User: The target is the YCII-related domain-containing protein from Lactococcus allomyrinae.

Target sequence: MLRFCFEQDWSGLSAPDSIFERKTMITILLYTIGENVTREQIMSVFPRHKAWVDQFVDEQKIMGIGTFADPLKDGAMGLFPNMELAEEFVARDPFVKEGIVTKVKLKEWAGQFFTSIVR

Starting minibinder: MTDEEKIEVLKEKMKEAVKLMKRALELEKEKGIKPNSSDTALLANVRFENFSSELEDIESGEILVTDMTFEGMKARGEKLKETIEELIEELKAA

Computed backbone of the complex, before any changes:
């Protein structure tokens, strides 16, 4: 039983598509804000950045976005369905183009989200 | 494939991308076009920097070159090549 379910030859029986659909590889975007960037500079660019984010949200191309607790120190994070969408987002992001963000890191994450939260 | 063979394939894709990016930069200079001035140029730059960063992480041992990582990078390397080739064609037509 467990051997059959766990060590099964997928070529003969399994539904690889159902397993693939349940395991989601997502892309994590990490932004670092430039050392000399001020809050005023961020706020002046923010409306253009928000418009770009809103476009991705409307097109269902982004899964999540947020800042760490101290964004000037620790930056921001975004979650995307795949690397290609994250790259498209970064390429035209006003925060990147106008020098608010000075470092970008993209990482693939084979993650699992749970529905129960203990507080 | 061994990890060394996978890394060599990825290094060859990086070399090809460097050659193509150099060609694109030469065309920009020829035509008086600022680098990163089009959507295609911006995307090519992001894809180039990301692929370079991933390869550096593999070479330093920060990430492992598993079959999954190799196939993903191989596909991204092909997409990078396509993006730079598109940029080059746009620059020729400018």

All structures and binding outcomes here are computed predictions, and none comes from an assay.

The first mutant is L42Y. Binder Leu42, in helix 2, rests against target Ala91 and Lys97. Does it gain or lose affinity?

Model: It loses predicted affinity, so the starting design remains the template, the best so far. Tyrosine touches the same two residues, leaving the loss unexplained by contacts.

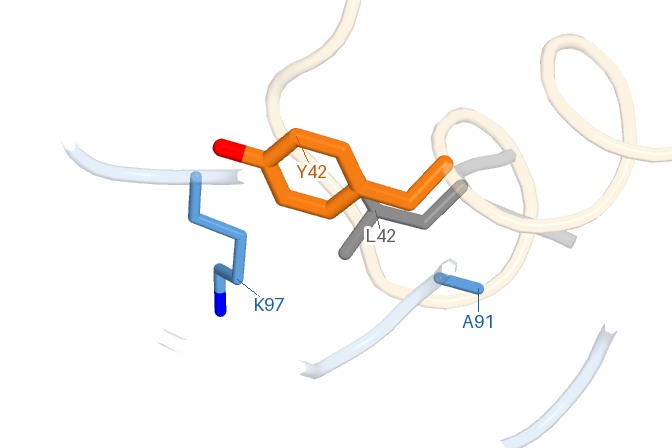
L42Y beside target Ala91 and Lys97, with the old side chain gray, the new one orange and target residues blue. Only one of the repeated predictions is pictured each time, with dashes for its possible hydrogen bonds; the text follows the consensus of the predictions, so the two can differ.

User: Binder Leu43 lies against target Glu87, Glu88 and Ala91. Is the interaction likely to be reinforced by L43G?

Model: No, it is predicted to be badly undermined, and no reliable pose emerges. Glycine probably costs both packing and helix stability.

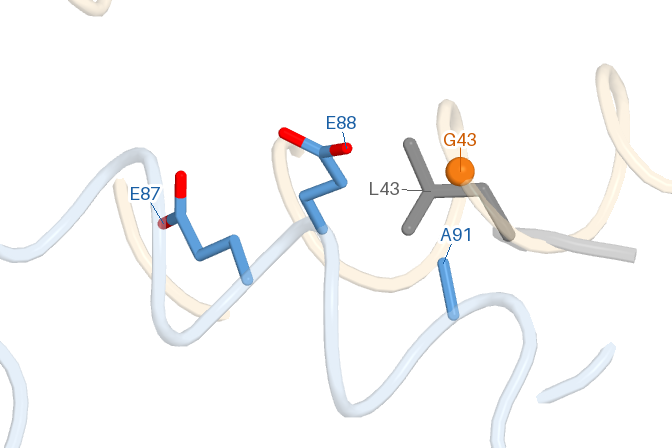
L43G with target Glu87, Glu88 and Ala91.

User: What is the impact of L42F/V46Y/S53N? Besides Leu42, this replaces Val46, which sits on target Glu87, Val90 and Ala91, and Ser53, which hydrogen-bonds to target Lys105.

Model: Strongly negative in the prediction, with the binder's placement uncertain. Two new rings may crowd the target helix, though no swap is isolated.

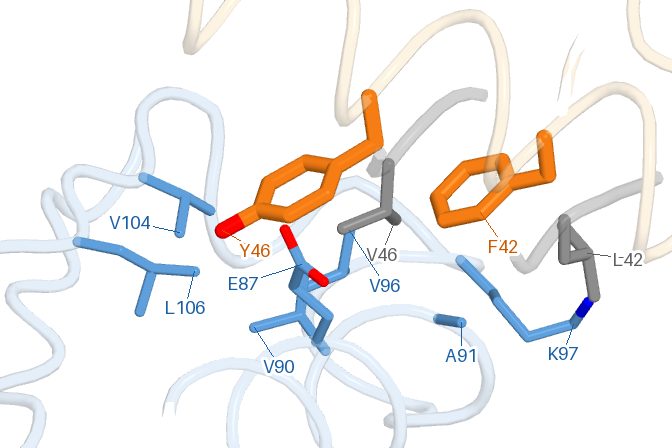
V46Y and L42F near target Glu87, Val90, Ala91 and Lys97.

User: Does L43H, at the leucine touching target Glu87, Glu88 and Ala91, gain or lose affinity?

Model: It loses much predicted affinity. Histidine keeps Glu88 and Ala91 but misses Glu87, and binder Asp39 stops packing against target Arg92. A flat, polar ring seems a poor substitute for an aliphatic chain here.

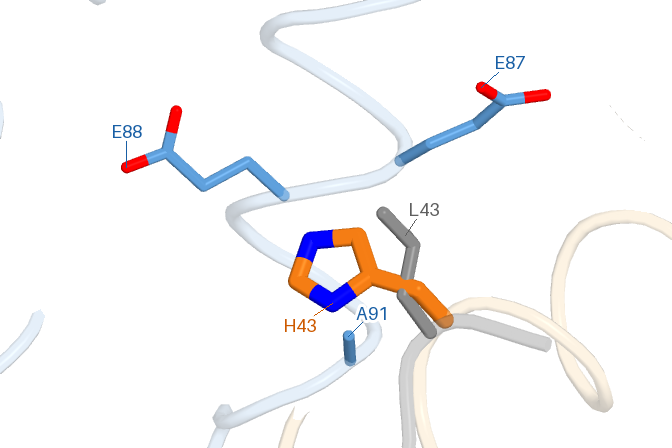
L43H with target Glu87, Glu88 and Ala91.

User: Is E54L/I63W/M68L likely to reinforce the interaction? Binder Glu54 sits near the like-charged target Glu108, loop residue Ile63 has no steady contact, and Met68 in helix 3 touches target Met25.

Model: Yes, the prediction is a stronger interaction, and this mutant becomes the template. The pose shifts: Leu54 meets target Lys105 and Lys107, Trp63 also lies on Lys107, and Leu68 makes no lasting contact. Binder Asn50 and Ser53 gain hydrogen bonds to the backbone of target Leu106 and Val104, respectively, while Leu42 trades target Ala91 for Arg92. Relieving repulsion and covering the lysines' hydrocarbon stems may both help, but the credit cannot be divided.

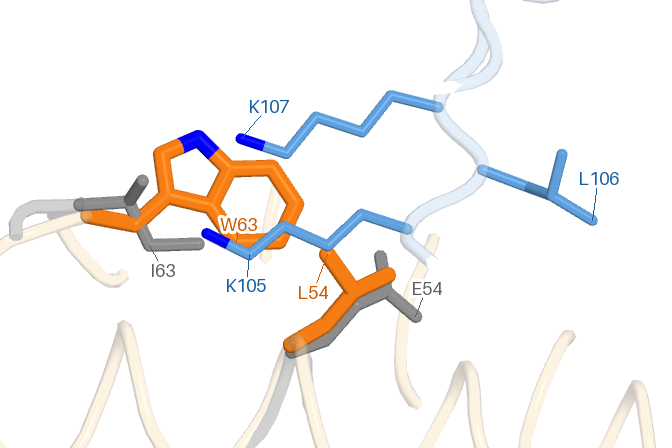
E54L and I63W by target Lys105, Leu106 and Lys107, with the old binder laid onto the new pose.

User: Binder Glu49 only grazes target Val104. How would you describe the impact of E49K?

Model: Positive, as modelled, so Lys49 joins the template. It packs against Val104, and binder Ser53 gains contact with target Lys105. Lysine's long stem plausibly covers the valine better while its charge stays in water.

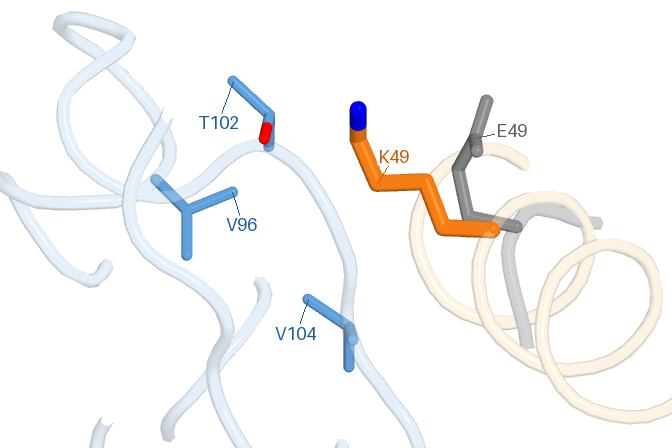
E49K with target Val96, Thr102 and Val104.

User: Does R47N/N50E/W63Y gain or lose affinity? Arg47 forms a salt bridge with target Glu87, Asn50 bonds to the backbone of target Leu106, and Trp63 covers target Lys107.

Model: Predicted affinity falls sharply, and there is no trustworthy pose. Removing a positive charge and adding a negative one near Glu87 could be responsible, though the ring change may contribute.

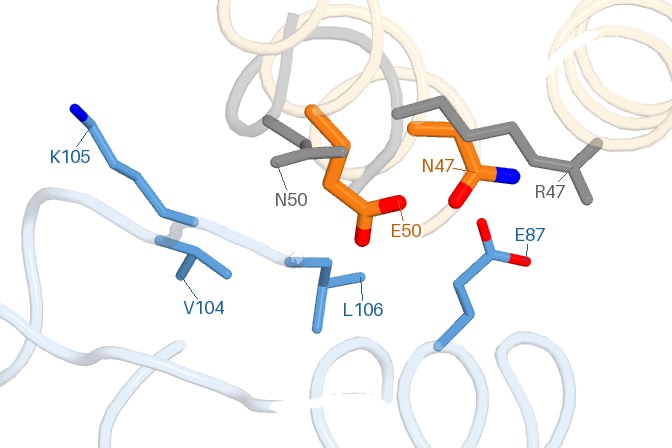
N50E and R47N near target Glu87, Lys105 and Leu106.

User: Is N50H alone likely to reinforce binding? The asparagine touches target Lys105 and Leu106 as well as making that backbone bond.

Model: No, binding is expected to suffer greatly, with no convincing placement. Histidine can form hydrogen bonds too, so the site probably depends on the size and geometry of asparagine's amide.

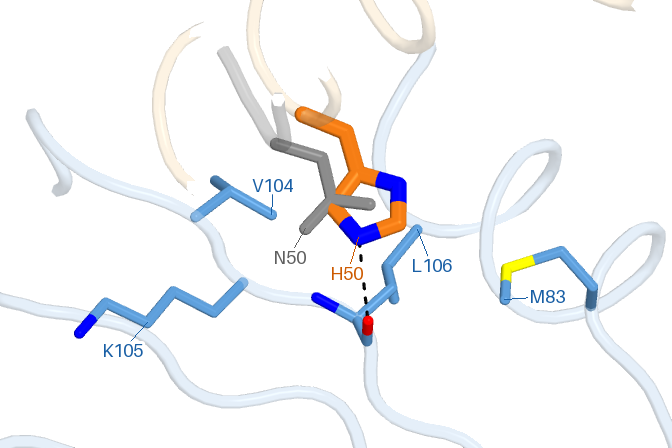
N50H with target Met83, Val104, Lys105 and Leu106.

User: What about N50A/L54K/R76F? It replaces that asparagine, the leucine on target Lys105 and Lys107, and Arg76 in helix 3, which pairs with target Glu108.

Model: The predicted impact is strongly negative, and the pose is unresolved. The swaps remove a hydrogen-bonding group, put a positive charge beside two lysines and forfeit a salt bridge. Any of these could matter.

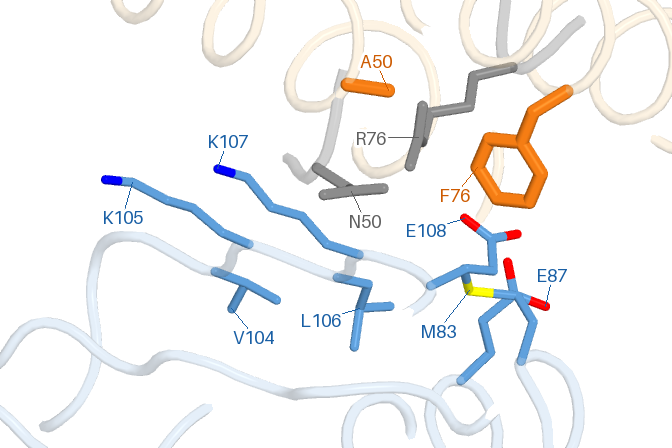
R76F and N50A near target Leu106 and Glu108, with the mutant laid onto the template's pose.

User: Does L54Y gain or lose affinity against the leucine lying on target Lys105 and Lys107?

Model: It loses heavily in the prediction, even though tyrosine hydrogen-bonds to the backbone of target Leu106 and Lys107. Contact with Lys105 goes, and binder Lys49 leaves target Val104. The larger ring may disturb the fit along the strand.

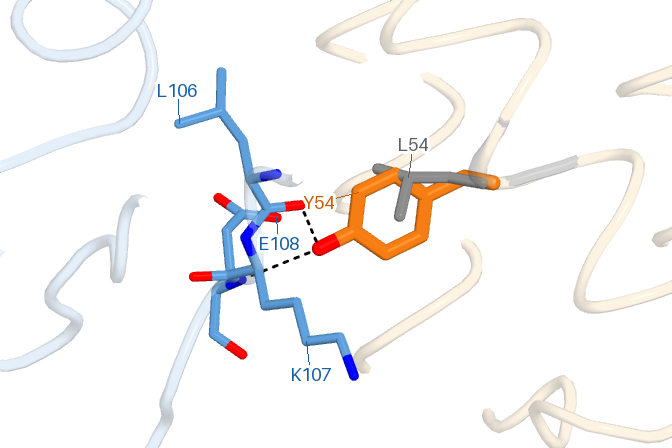
L54Y with target Leu106, Lys107 and Glu108, with the old binder laid onto the new pose.

User: Is L54V, between the same two target lysines, likely to reinforce the interaction?

Model: No, it is predicted to be much weaker. Valine merely brushes target Leu106, and binder Leu42, Lys49 and Asn50 each lose a contact. It seems too short to reach the lysines, so being hydrophobic is not enough.

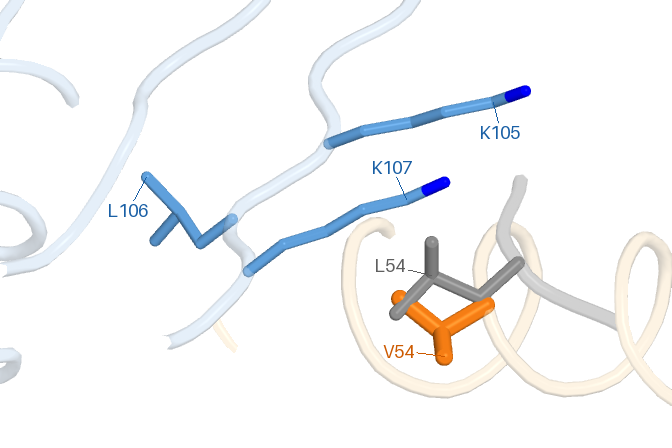
L54V with target Lys105, Leu106 and Lys107.

User: What is the impact of L42H/R47L/D57N? Leu42 touches target Arg92, while Arg47 and Asp57 form salt bridges with target Glu87 and Lys105.

Model: Severely negative, as computed, with no dependable pose. Losing two charge pairs is a plausible cause, but their effect cannot be separated from the histidine's.

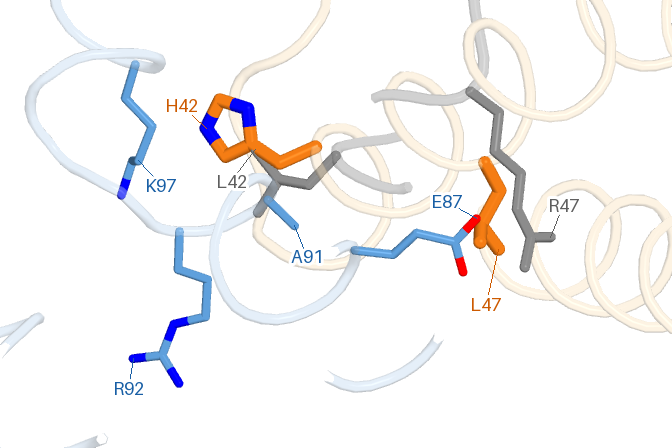
L42H and R47L near target Glu87, Ala91 and Arg92.

User: Does L54R, again replacing the leucine on target Lys105 and Lys107, gain or lose affinity?

Model: It loses a great deal of modelled affinity. Arginine finds no steady partner, the pose shifts, and binder Lys49 comes off target Val104. The lysines probably repel the added positive charge.

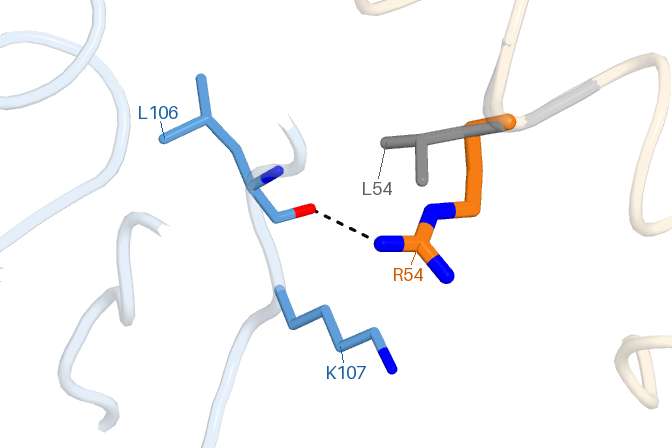
L54R with target Leu106 and Lys107, with the old binder laid onto the new pose.

User: Is D39E/K49R/R76P likely to reinforce binding? Asp39 pairs with target Arg92, Lys49 rests on target Val104, and Arg76 pairs with target Glu108.

Model: No, weaker binding is expected. Glu39 preserves its salt bridge, Arg49 touches target Val96 instead of Val104, and Pro76 has no stable contact. Proline may also distort helix 3, but the blame cannot be assigned to one swap.

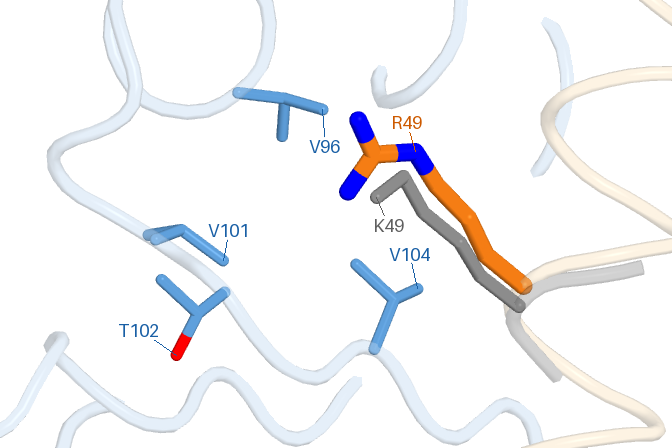
K49R with target Val96, Val101, Thr102 and Val104.

User: In the template, Leu43 leans on target Glu87. How would you describe the impact of L43I?

Model: Negligible in the prediction, so the template keeps leucine. Isoleucine holds the Glu87 contact, and binder Leu68 picks up target Phe4. An aliphatic chain of the same size apparently does the same job.

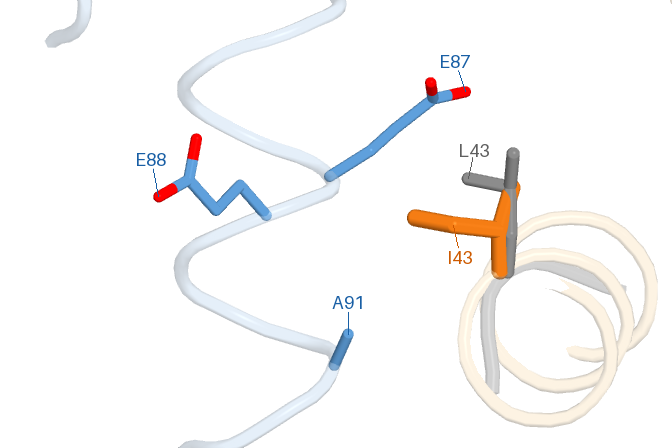
L43I with target Glu87, Glu88 and Ala91.

User: Does D39A/S53W/L54N gain or lose affinity? Asp39 pairs with target Arg92, Ser53 bonds to the backbone of target Val104, and Leu54 lies on target Lys105 and Lys107.

Model: The predicted loss is large, and no pose is credible. Tryptophan may not fit where serine approaches the strand so closely, although the other swaps also remove contacting side chains.

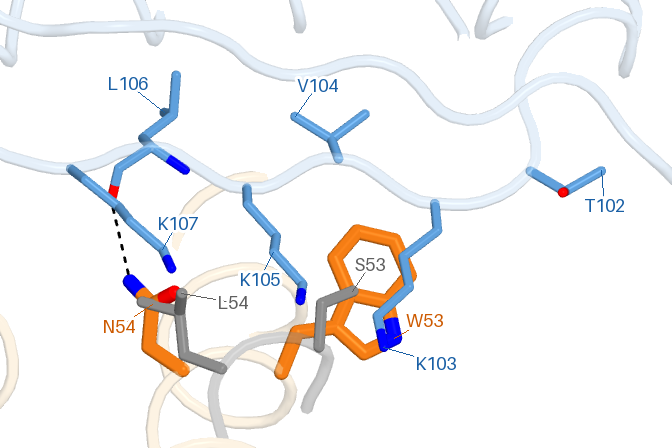
S53W and L54N along target Lys103, Val104, Lys105 and Lys107.

User: Is S52L/W63I/L68A likely to reinforce the interaction? Of these binder residues, only Trp63 steadily touches the target, at Lys107.

Model: No, it is modelled as weaker. Ile63 hardly reaches Lys107, Leu52 and Ala68 make no steady contact, and binder Lys49 loses target Val104. This suggests a role for the broad tryptophan ring without isolating it.

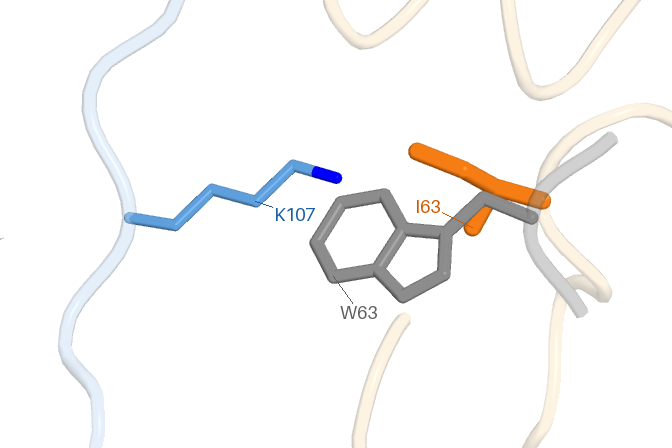
W63I with target Lys107.

User: What is the impact of L43M/K49A/L54N? Leu43 touches target Glu87, Lys49 target Val104, and Leu54 target Lys105 and Lys107.

Model: Strongly negative, by prediction. Met43 reaches target Glu87 and Glu88, Ala49 loses contact, and Asn54 bonds to the backbone of target Leu106. The pose shifts, and binder Asn50 and Ser53 give up their backbone bonds. Together, the swaps seem to loosen the hold on the strand.

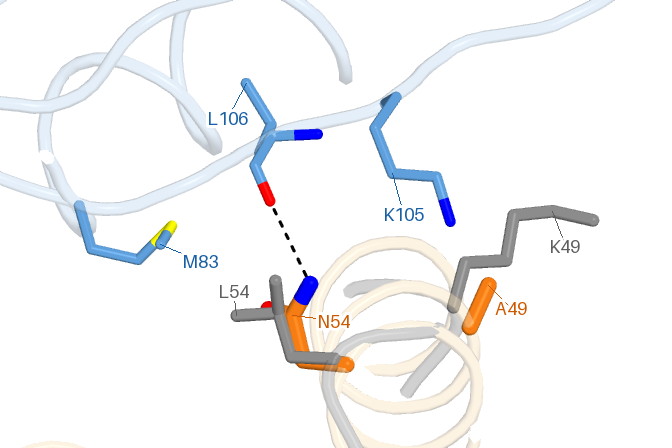
L54N and K49A near target Lys105 and Leu106, with the old binder laid onto the new pose.

User: Binder Glu56 forms a salt bridge with target Lys103. Does E56V gain or lose affinity?

Model: Predicted affinity drops steeply. Valine has no steady contact, and binder Leu54 loses target Lys107. The charge pair probably helps hold this end of helix 2 against the strand.

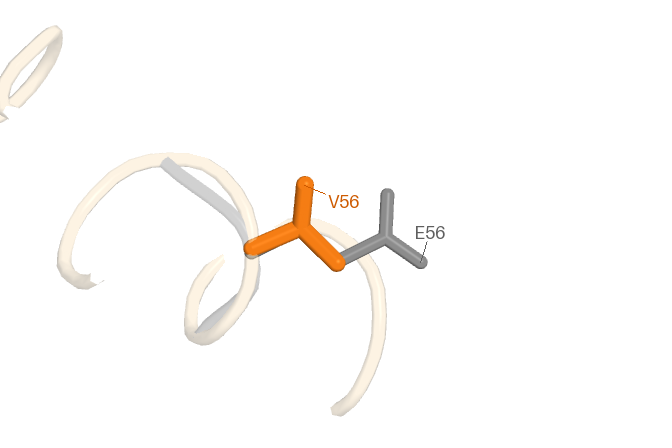
E56V, with the old binder laid onto the new pose and no target residue close enough to be drawn.

User: Which design is best overall?

Model: The template carrying E49K/E54L/I63W/M68L, which is predicted to bind far better than the start and has a confidently modelled interface.

Its sequence is: MTDEEKIEVLKEKMKEAVKLMKRALELEKEKGIKPNSSDTALLANVRFKNFSSLLEDIESGEWLVTDLTFEGMKARGEKLKETIEELIEELKAA

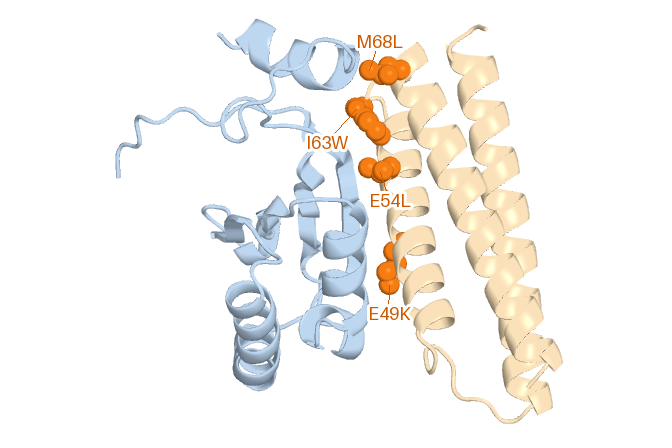
The whole final complex, with the target pale blue, the binder pale orange and side chains that differ from the start as orange spheres.

User: What does this target want from a binder?

Model: The predictions favor a helix lying across the target's Glu87 to Arg92 helix and its Lys103 to Glu108 strand. Facing the helix, they favor aliphatic binder residues: Leu42, leucine or isoleucine at 43, and Val46. Along the strand, they favor compact Asn50 and Ser53 bonding to the backbone, Lys49 on target Val104, Leu54 on target Lys105 and Lys107, and probably Trp63 over Lys107.

Complementary charges surround these contacts. Binder Asp39, Glu56 and Asp57 pair with target Arg92, Lys103 and Lys105, and binder Arg47 and Arg76 with target Glu87 and Glu108. Only Glu56 among these is tested alone, and Val46 and Ser53 also change only in combinations.

The predictions argue against tyrosine at 42, glycine or histidine at 43, histidine at 50 and valine at 56. At 54, they disfavor a shorter, aromatic or positively charged replacement for leucine, even one that adds hydrogen bonds.